# A nanobody against bacterial translation initiation factor IF-1

The nanobody covers a patch of IF-1 where hydrophobic side chains, several of them on strands, are bordered by acidic loops and an acidic stretch near the N-terminus.

Target sequence: MAKEEPITVQAVVKEALPNAMFRVELENGHQILAHISGKMRMNYIRITPGDTITVEMSPYDLTRCRIVFRGEPRRKPGDPAGGGRPRPRRR

Starting nanobody: EVQLVESGGGLVQPGRSLTLSCAASGSTLSNAPVGWYRQAPGKQRELVAAIIGDYGLYADSVKGRFTISRDNAKNSIYLQMNSLRPEDTALYYCARQKSSESPELYWGQGTQVTVSS

The two are predicted to dock like this:
């Protein structure tokens, strides 16, 4: 990773594509083509439609992103979205 | 051919605000991903904000201070920069993806932002 933190965003997997590619959807409905990170591939992490995932934006290809883990990103202090209360437990 | 023109840069005191504009001609920005980048002297160019559709994304260093927005009627992208700091001093560029099938970007010429007392 570069010294600057990459821009990350949460998305939902919509479709699995060939060659470990996926179509993922941002909160606003916009879809981006995503590839799974090498680390996740080496660990055989499964990604299925409906999964919430965290992606890193490519700084020089804004039409593609890299899936870096399954689940919500860790929230940082001061993030507007990260200032909320813990979610209630669901079944 | 897409032409991108940045404007709105200048010299401001710390804590003040600036709005940068990126106007396009030759093609619409309506659905294209657009990024704002900056390059300080001696540093590598870095992505500070991007807009995908209407969804804004931000580097941690500017989150909460900068806001990217799109005005399709004016074929323009804006960067509202609040609470400016000396470390925000840089040449600011906008860039648009050429197509969904190519990693190449169309770049503007840049607008200088200088934050100093």

Residues are numbered sequentially along each chain, not by an antibody scheme. Every structure and every change in binding here is a prediction rather than a measurement.

At the start, the nanobody's CDR2 lies across target I7, V9, L26 and M57 and reaches E27 and N28. CDR3, helped by CDR1 and the framework, meets the target loop from P59 to T63. Each variant is built on the baseline, the best design so far, and compared with it.

## 1. A59V and L105F

A59V with L105F is predicted to be advantageous. In CDR2, alanine only grazed target I7, whereas valine rests against target E5, and the backbones of binder D60 and S61 now hydrogen-bond to that glutamate. In CDR3, phenylalanine keeps leucine's contact with target Y60 and adds L62. The extra reach of either side chain could explain the gain, and both enter the baseline.

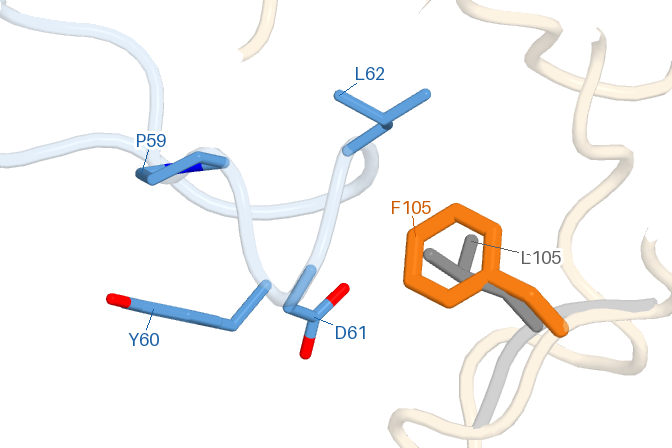
L105F beside target P59, Y60, D61 and L62, with the old side chain gray, the new one orange and target residues blue. These views use one predicted model apiece and draw its polar contacts as dashes; the discussion ignores those that don't recur across predictions.

## 2. Y55K, S100F and F105S

Together, Y55K, S100F and F105S are predicted to be tolerated, leaving the baseline unchanged. Lysine gives up tyrosine's contacts with target V9 and L26 but forms a salt bridge to E27. Binder positions 100 and 105 lose steady contact, and Q97 loses its hydrogen bonds. The salt bridge and renewed framework contacts with target Y60 may offset these losses.

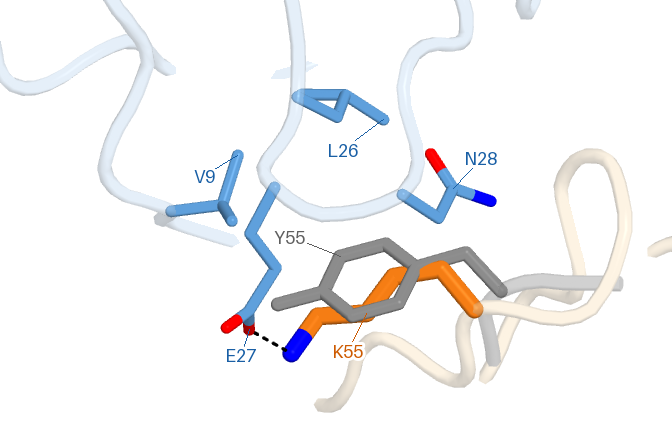
Y55K with target V9, L26, E27 and N28.

## 3. I52S, Y55H and V59N

The variant with I52S, Y55H and V59N scores far below the baseline. Binder I52 lay against target L26 and H30, Y55 covered target V9 and L26 through N28, and V59 met target E5. Making all three more polar plausibly removes useful hydrophobic surface, but the variant cannot be placed reliably, so its contacts are unknown.

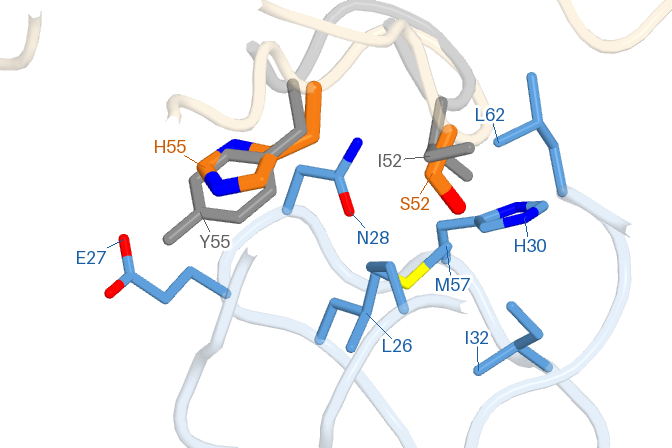
I52S and Y55H near target L26, E27, N28 and H30.

## 4. A50W, Y55W and V59N

Predicted binding is much weaker with A50W, Y55W and V59N. No trustworthy arrangement of the complex emerges. Binder A50 sat close to target I7 and L62, where tryptophan may be too large. However, V59N also appears in variant 3 and could contribute to both results.

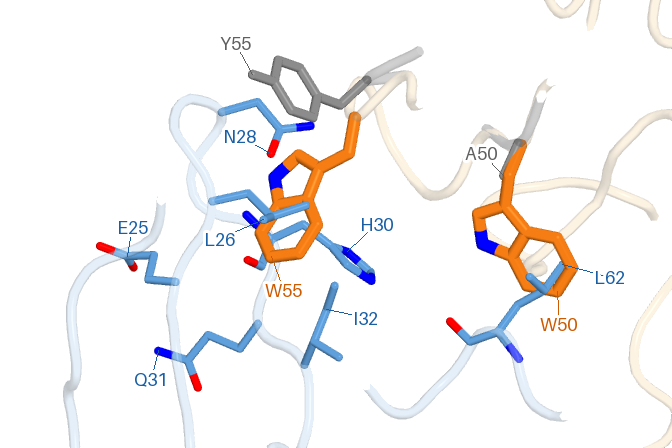
Y55W and A50W laid onto the earlier design's pose, near target L26, N28, H30, I32 and L62.

## 5. Y58I and P103T

Y58I with P103T comes out behind in the prediction. Isoleucine loses a marginal contact with target I7, while threonine meets target D61 as proline did. These local changes explain little. The cost may be indirect, since binder Y55 loses its hydrogen bond to target E27 and binder L57 leaves target V9.

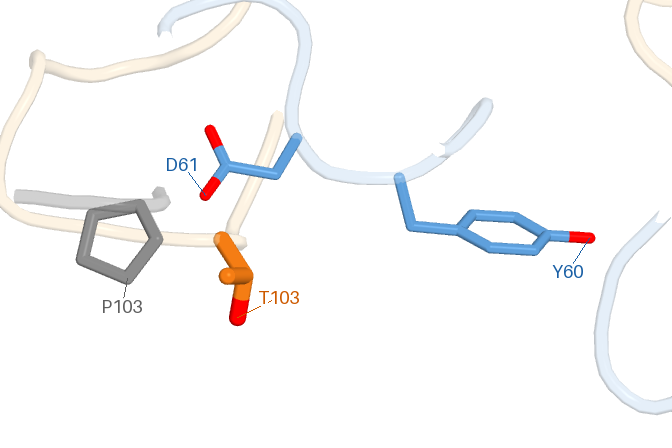
P103T beside target Y60 and D61.

## 6. Q97Y and P103F

The pair Q97Y and P103F is predicted to be severely damaging. Glutamine hydrogen-bonded to target D61 and the backbone of L62, with proline also resting on D61. Two aromatic rings may crowd this loop and disrupt those bonds, although the modelled complex is too uncertain to show it.

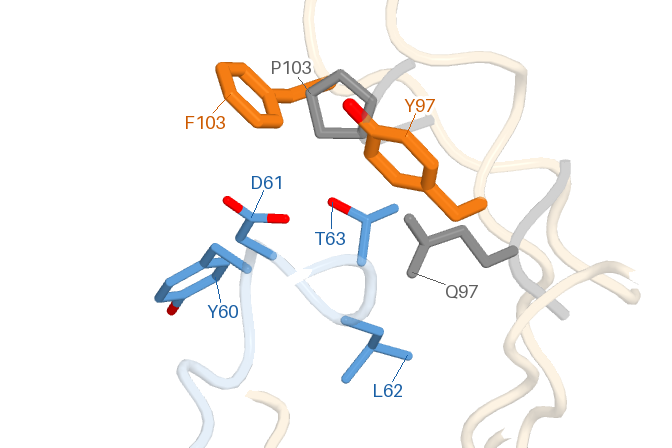
Q97Y and P103F with target Y60, D61, L62 and T63.

## 7. L57I, P103D and F105T

With L57I, P103D and F105T, predicted binding is weaker. Leucine touched target I7, V9 and M57, but isoleucine here keeps only M57. Neither new CDR3 residue holds a steady contact. Aspartate may be repelled by target D61, and threonine is probably too short to span target Y60 and L62.

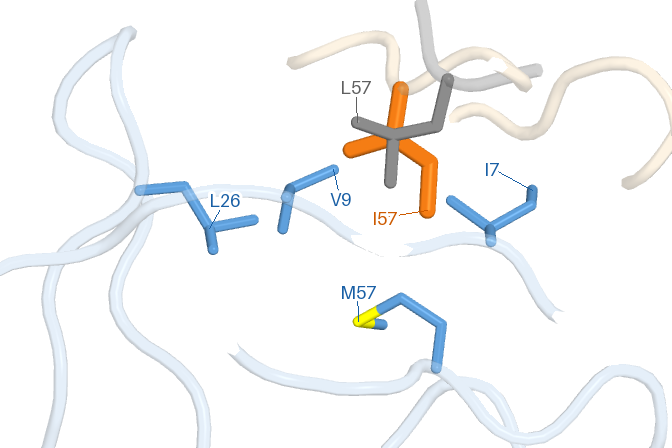
L57I among target I7, V9, L26 and M57.

## 8. L57I and V59A

L57I paired with V59A scores below the baseline. Isoleucine retains target I7 and M57 but misses V9. Alanine no longer reaches target E5, and the backbone bond from binder D60 to that residue disappears. Both substitutions appear to loosen the hold on the target's N-terminal segment.

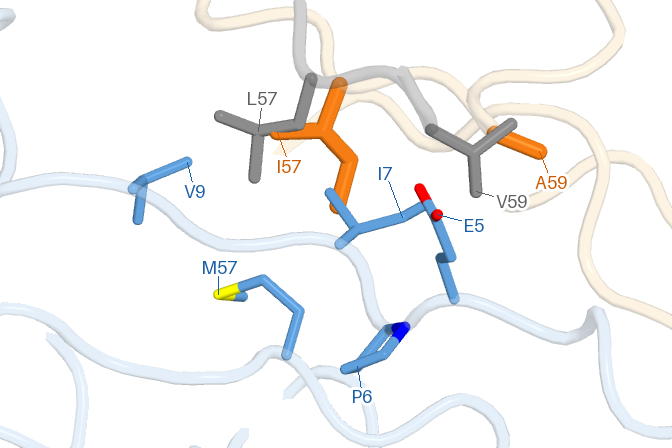
L57I and V59A with target E5, P6, I7, V9 and M57.

## 9. Y55L, L57I and S102P

Y55L, L57I and S102P come out ahead in the prediction, and all three are carried forward. Leucine at 55 covers target L26, E27 and N28 without tyrosine's hydrogen bond. Isoleucine now reaches target I7, V9 and M57, so its fit seems to depend on its neighbours. Binder A50 gains contact with target L62, and binder V59 with target I7. Proline makes no lasting contact but might stiffen CDR3. No single substitution can be given the credit.

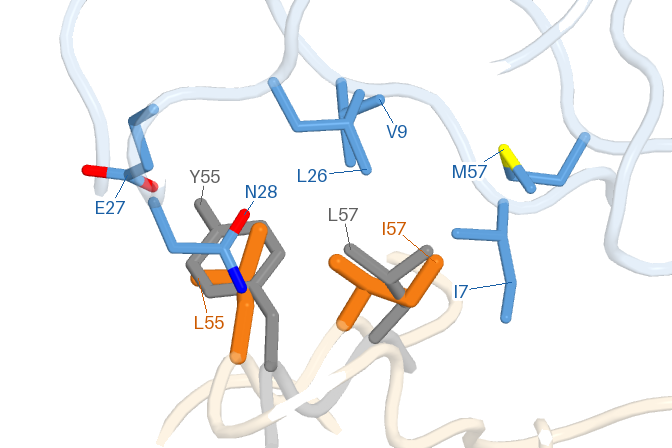
Y55L and L57I against target I7, V9, L26, E27, N28 and M57.

## 10. D54S and V59A

D54S with V59A falls far behind in the prediction. Serine loses aspartate's hydrogen bond to target N28. Alanine again lets go of target E5, as do the backbones of binder D60 and S61. Weakening both ends of the CDR2 contact at once may explain the size of the drop.

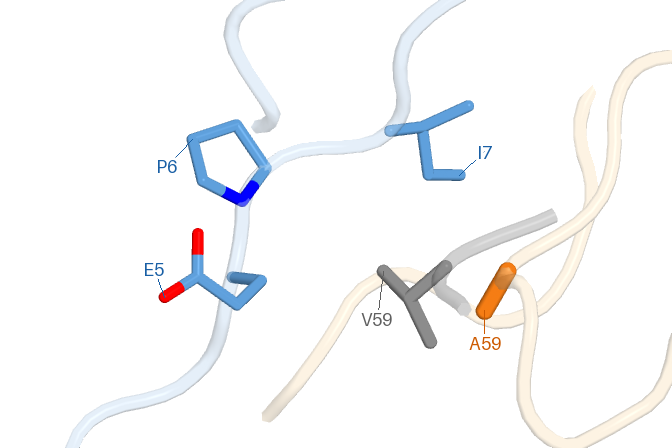
V59A beside target E5, P6 and I7.

## 11. V34W, Q97F and F105L

The combination of V34W, Q97F and F105L scores far below the baseline. The nanobody shifts on the target, and tryptophan finds no stable partner. Phenylalanine at 97 touches target Y60 through T63 but cannot make glutamine's hydrogen bonds, while leucine at 105 only skims Y60. Broader nonpolar contact at 97 apparently does not make up for these losses.

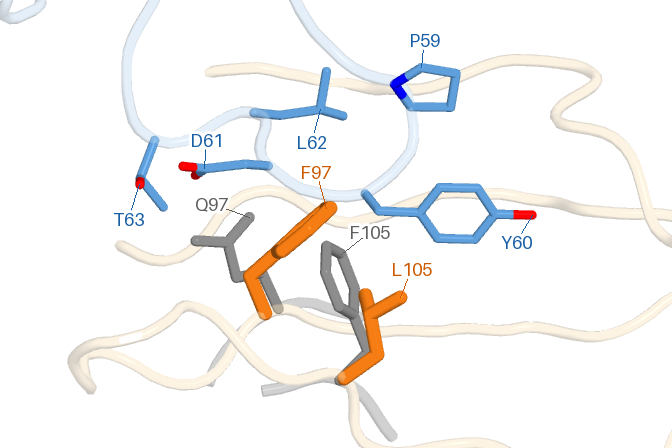
Q97F and F105L along the target loop from P59 to T63.

## 12. A50M and I57L

Predicted binding is stronger with A50M and I57L, and both join the baseline. Alanine touched only target L62, whereas methionine reaches I7, M57 and L62, and binder L47 also gains contact with L62. Leucine at 57 keeps the same partners as isoleucine. A flexible methionine filling hydrophobic space is an attractive explanation, though it is not tested alone.

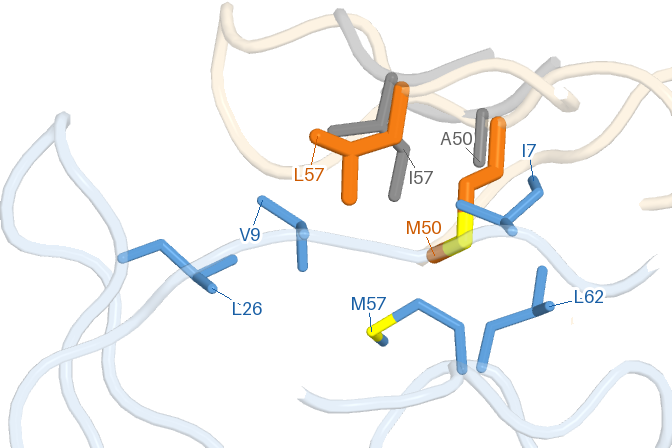
I57L and A50M among target I7, V9, L26, M57 and L62.

## 13. D54S and Q97L

D54S with Q97L is predicted to be damaging. Binder position 54 only brushes target N28, both before and after. Leucine stays against target D61 but loses the hydrogen bonds to it and to the L62 backbone, which makes the missing amide the likelier cause.

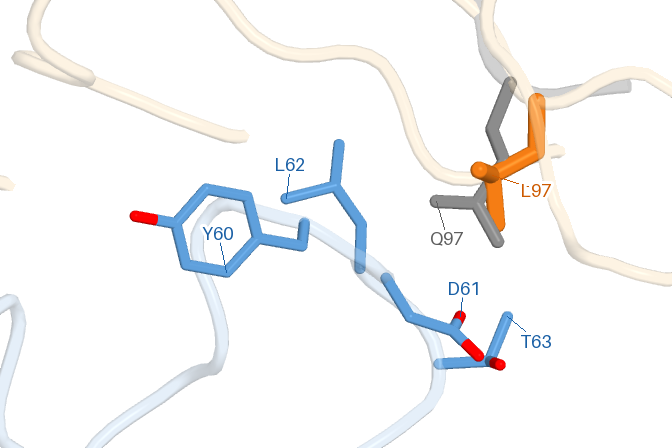
Q97L with target Y60, D61, L62 and T63.

## 14. Y58V and Q97K

The variant carrying Y58V and Q97K scores below the baseline. Binder position 58 remains peripheral. Lysine forms a salt bridge with target D61 but loses the bond to the L62 backbone. Complementary charge may be worth less here than an amide that engages both residues.

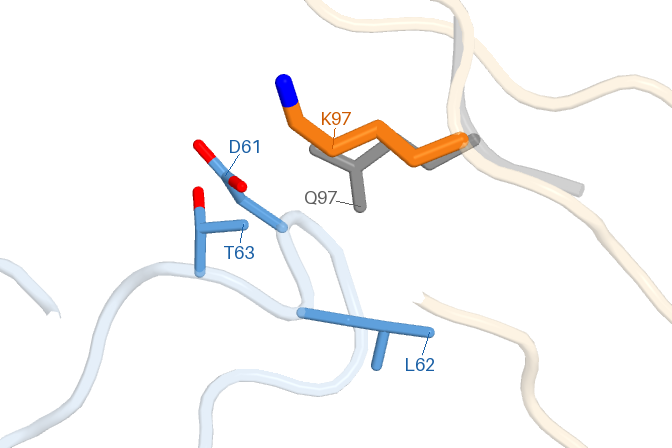
Q97K beside target D61, L62 and T63.

## 15. M50I and F105I

M50I and F105I together weaken predicted binding. Isoleucine at 50 keeps methionine's partners, although binder L47 loses target L62. At 105, the ring's contacts with target Y60 and L62 give way to a glancing approach to P59 and Y60. Poorer coverage of this loop probably contributes.

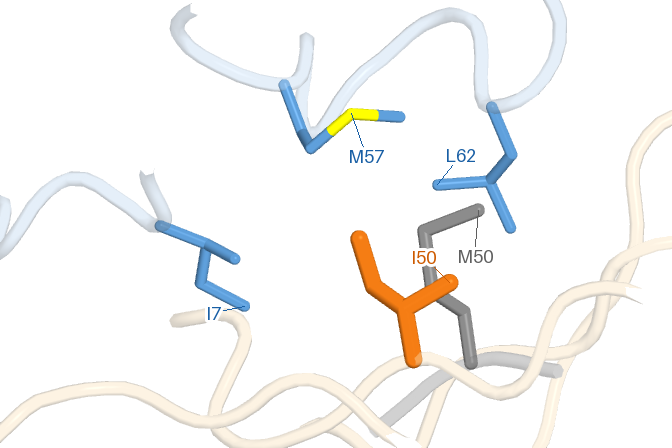
M50I among target I7, M57 and L62.

## 16. I52V and L55W

I52V with L55W comes out behind in the prediction. Valine preserves the backbone bond to target N28 and the contact with H30, and adds L26. Tryptophan keeps only target N28, losing L26 and E27, which suggests that its large ring fits this turn less well than leucine.

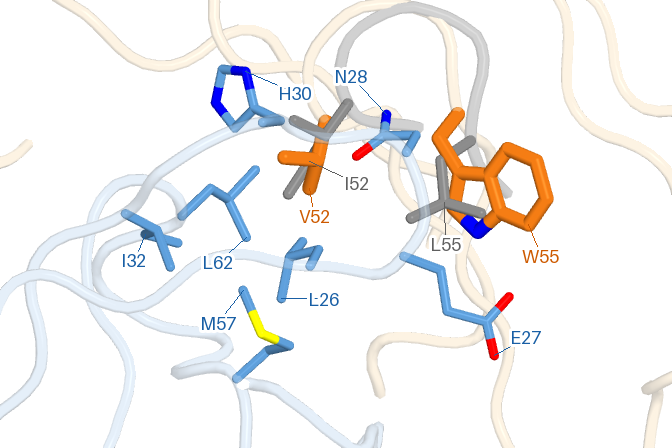
I52V and L55W near target L26, E27, N28 and H30.

## The best design and what IF-1 favors

Variant 12 is the best overall. It carries A50M, Y55L, A59V, S102P and L105F, with position 57 back at leucine. Its predicted binding is much stronger than that of the start, and the interface is modelled with moderate confidence.

Final nanobody: EVQLVESGGGLVQPGRSLTLSCAASGSTLSNAPVGWYRQAPGKQRELVAMIIGDLGLYVDSVKGRFTISRDNAKNSIYLQMNSLRPEDTALYYCARQKSSEPPEFYWGQGTQVTVSS

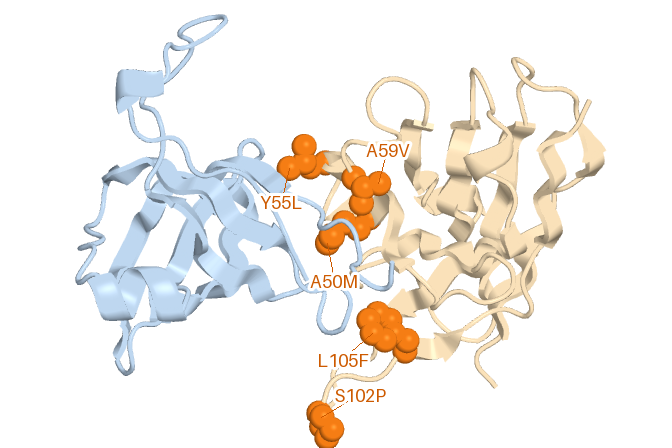
The final complex, with the target pale blue, the binder pale orange and side chains that differ from the start as orange spheres.

The predictions favor medium-sized hydrophobic side chains across CDR2. Binder M50 and L57 cover the patch around target I7 and M57, while binder I52 and L55 cover the turn from target L26 to H30. Binder V59 meets target E5 and appears to support the neighbouring backbone bonds.

In CDR3, they favor glutamine at 97 for its hydrogen bonds to target D61 and the L62 backbone, proline at 103 against D61, and phenylalanine at 105 over Y60 and L62. That ring is not indispensable, since one combination tolerates serine.

Because substitutions always come in groups, the warnings are inferences. The predictions argue against tryptophan at binder positions 50 or 55, serine at 52 or 54, alanine or asparagine at 59, an acid facing target D61, and trading the amide of binder Q97 for bulk or charge.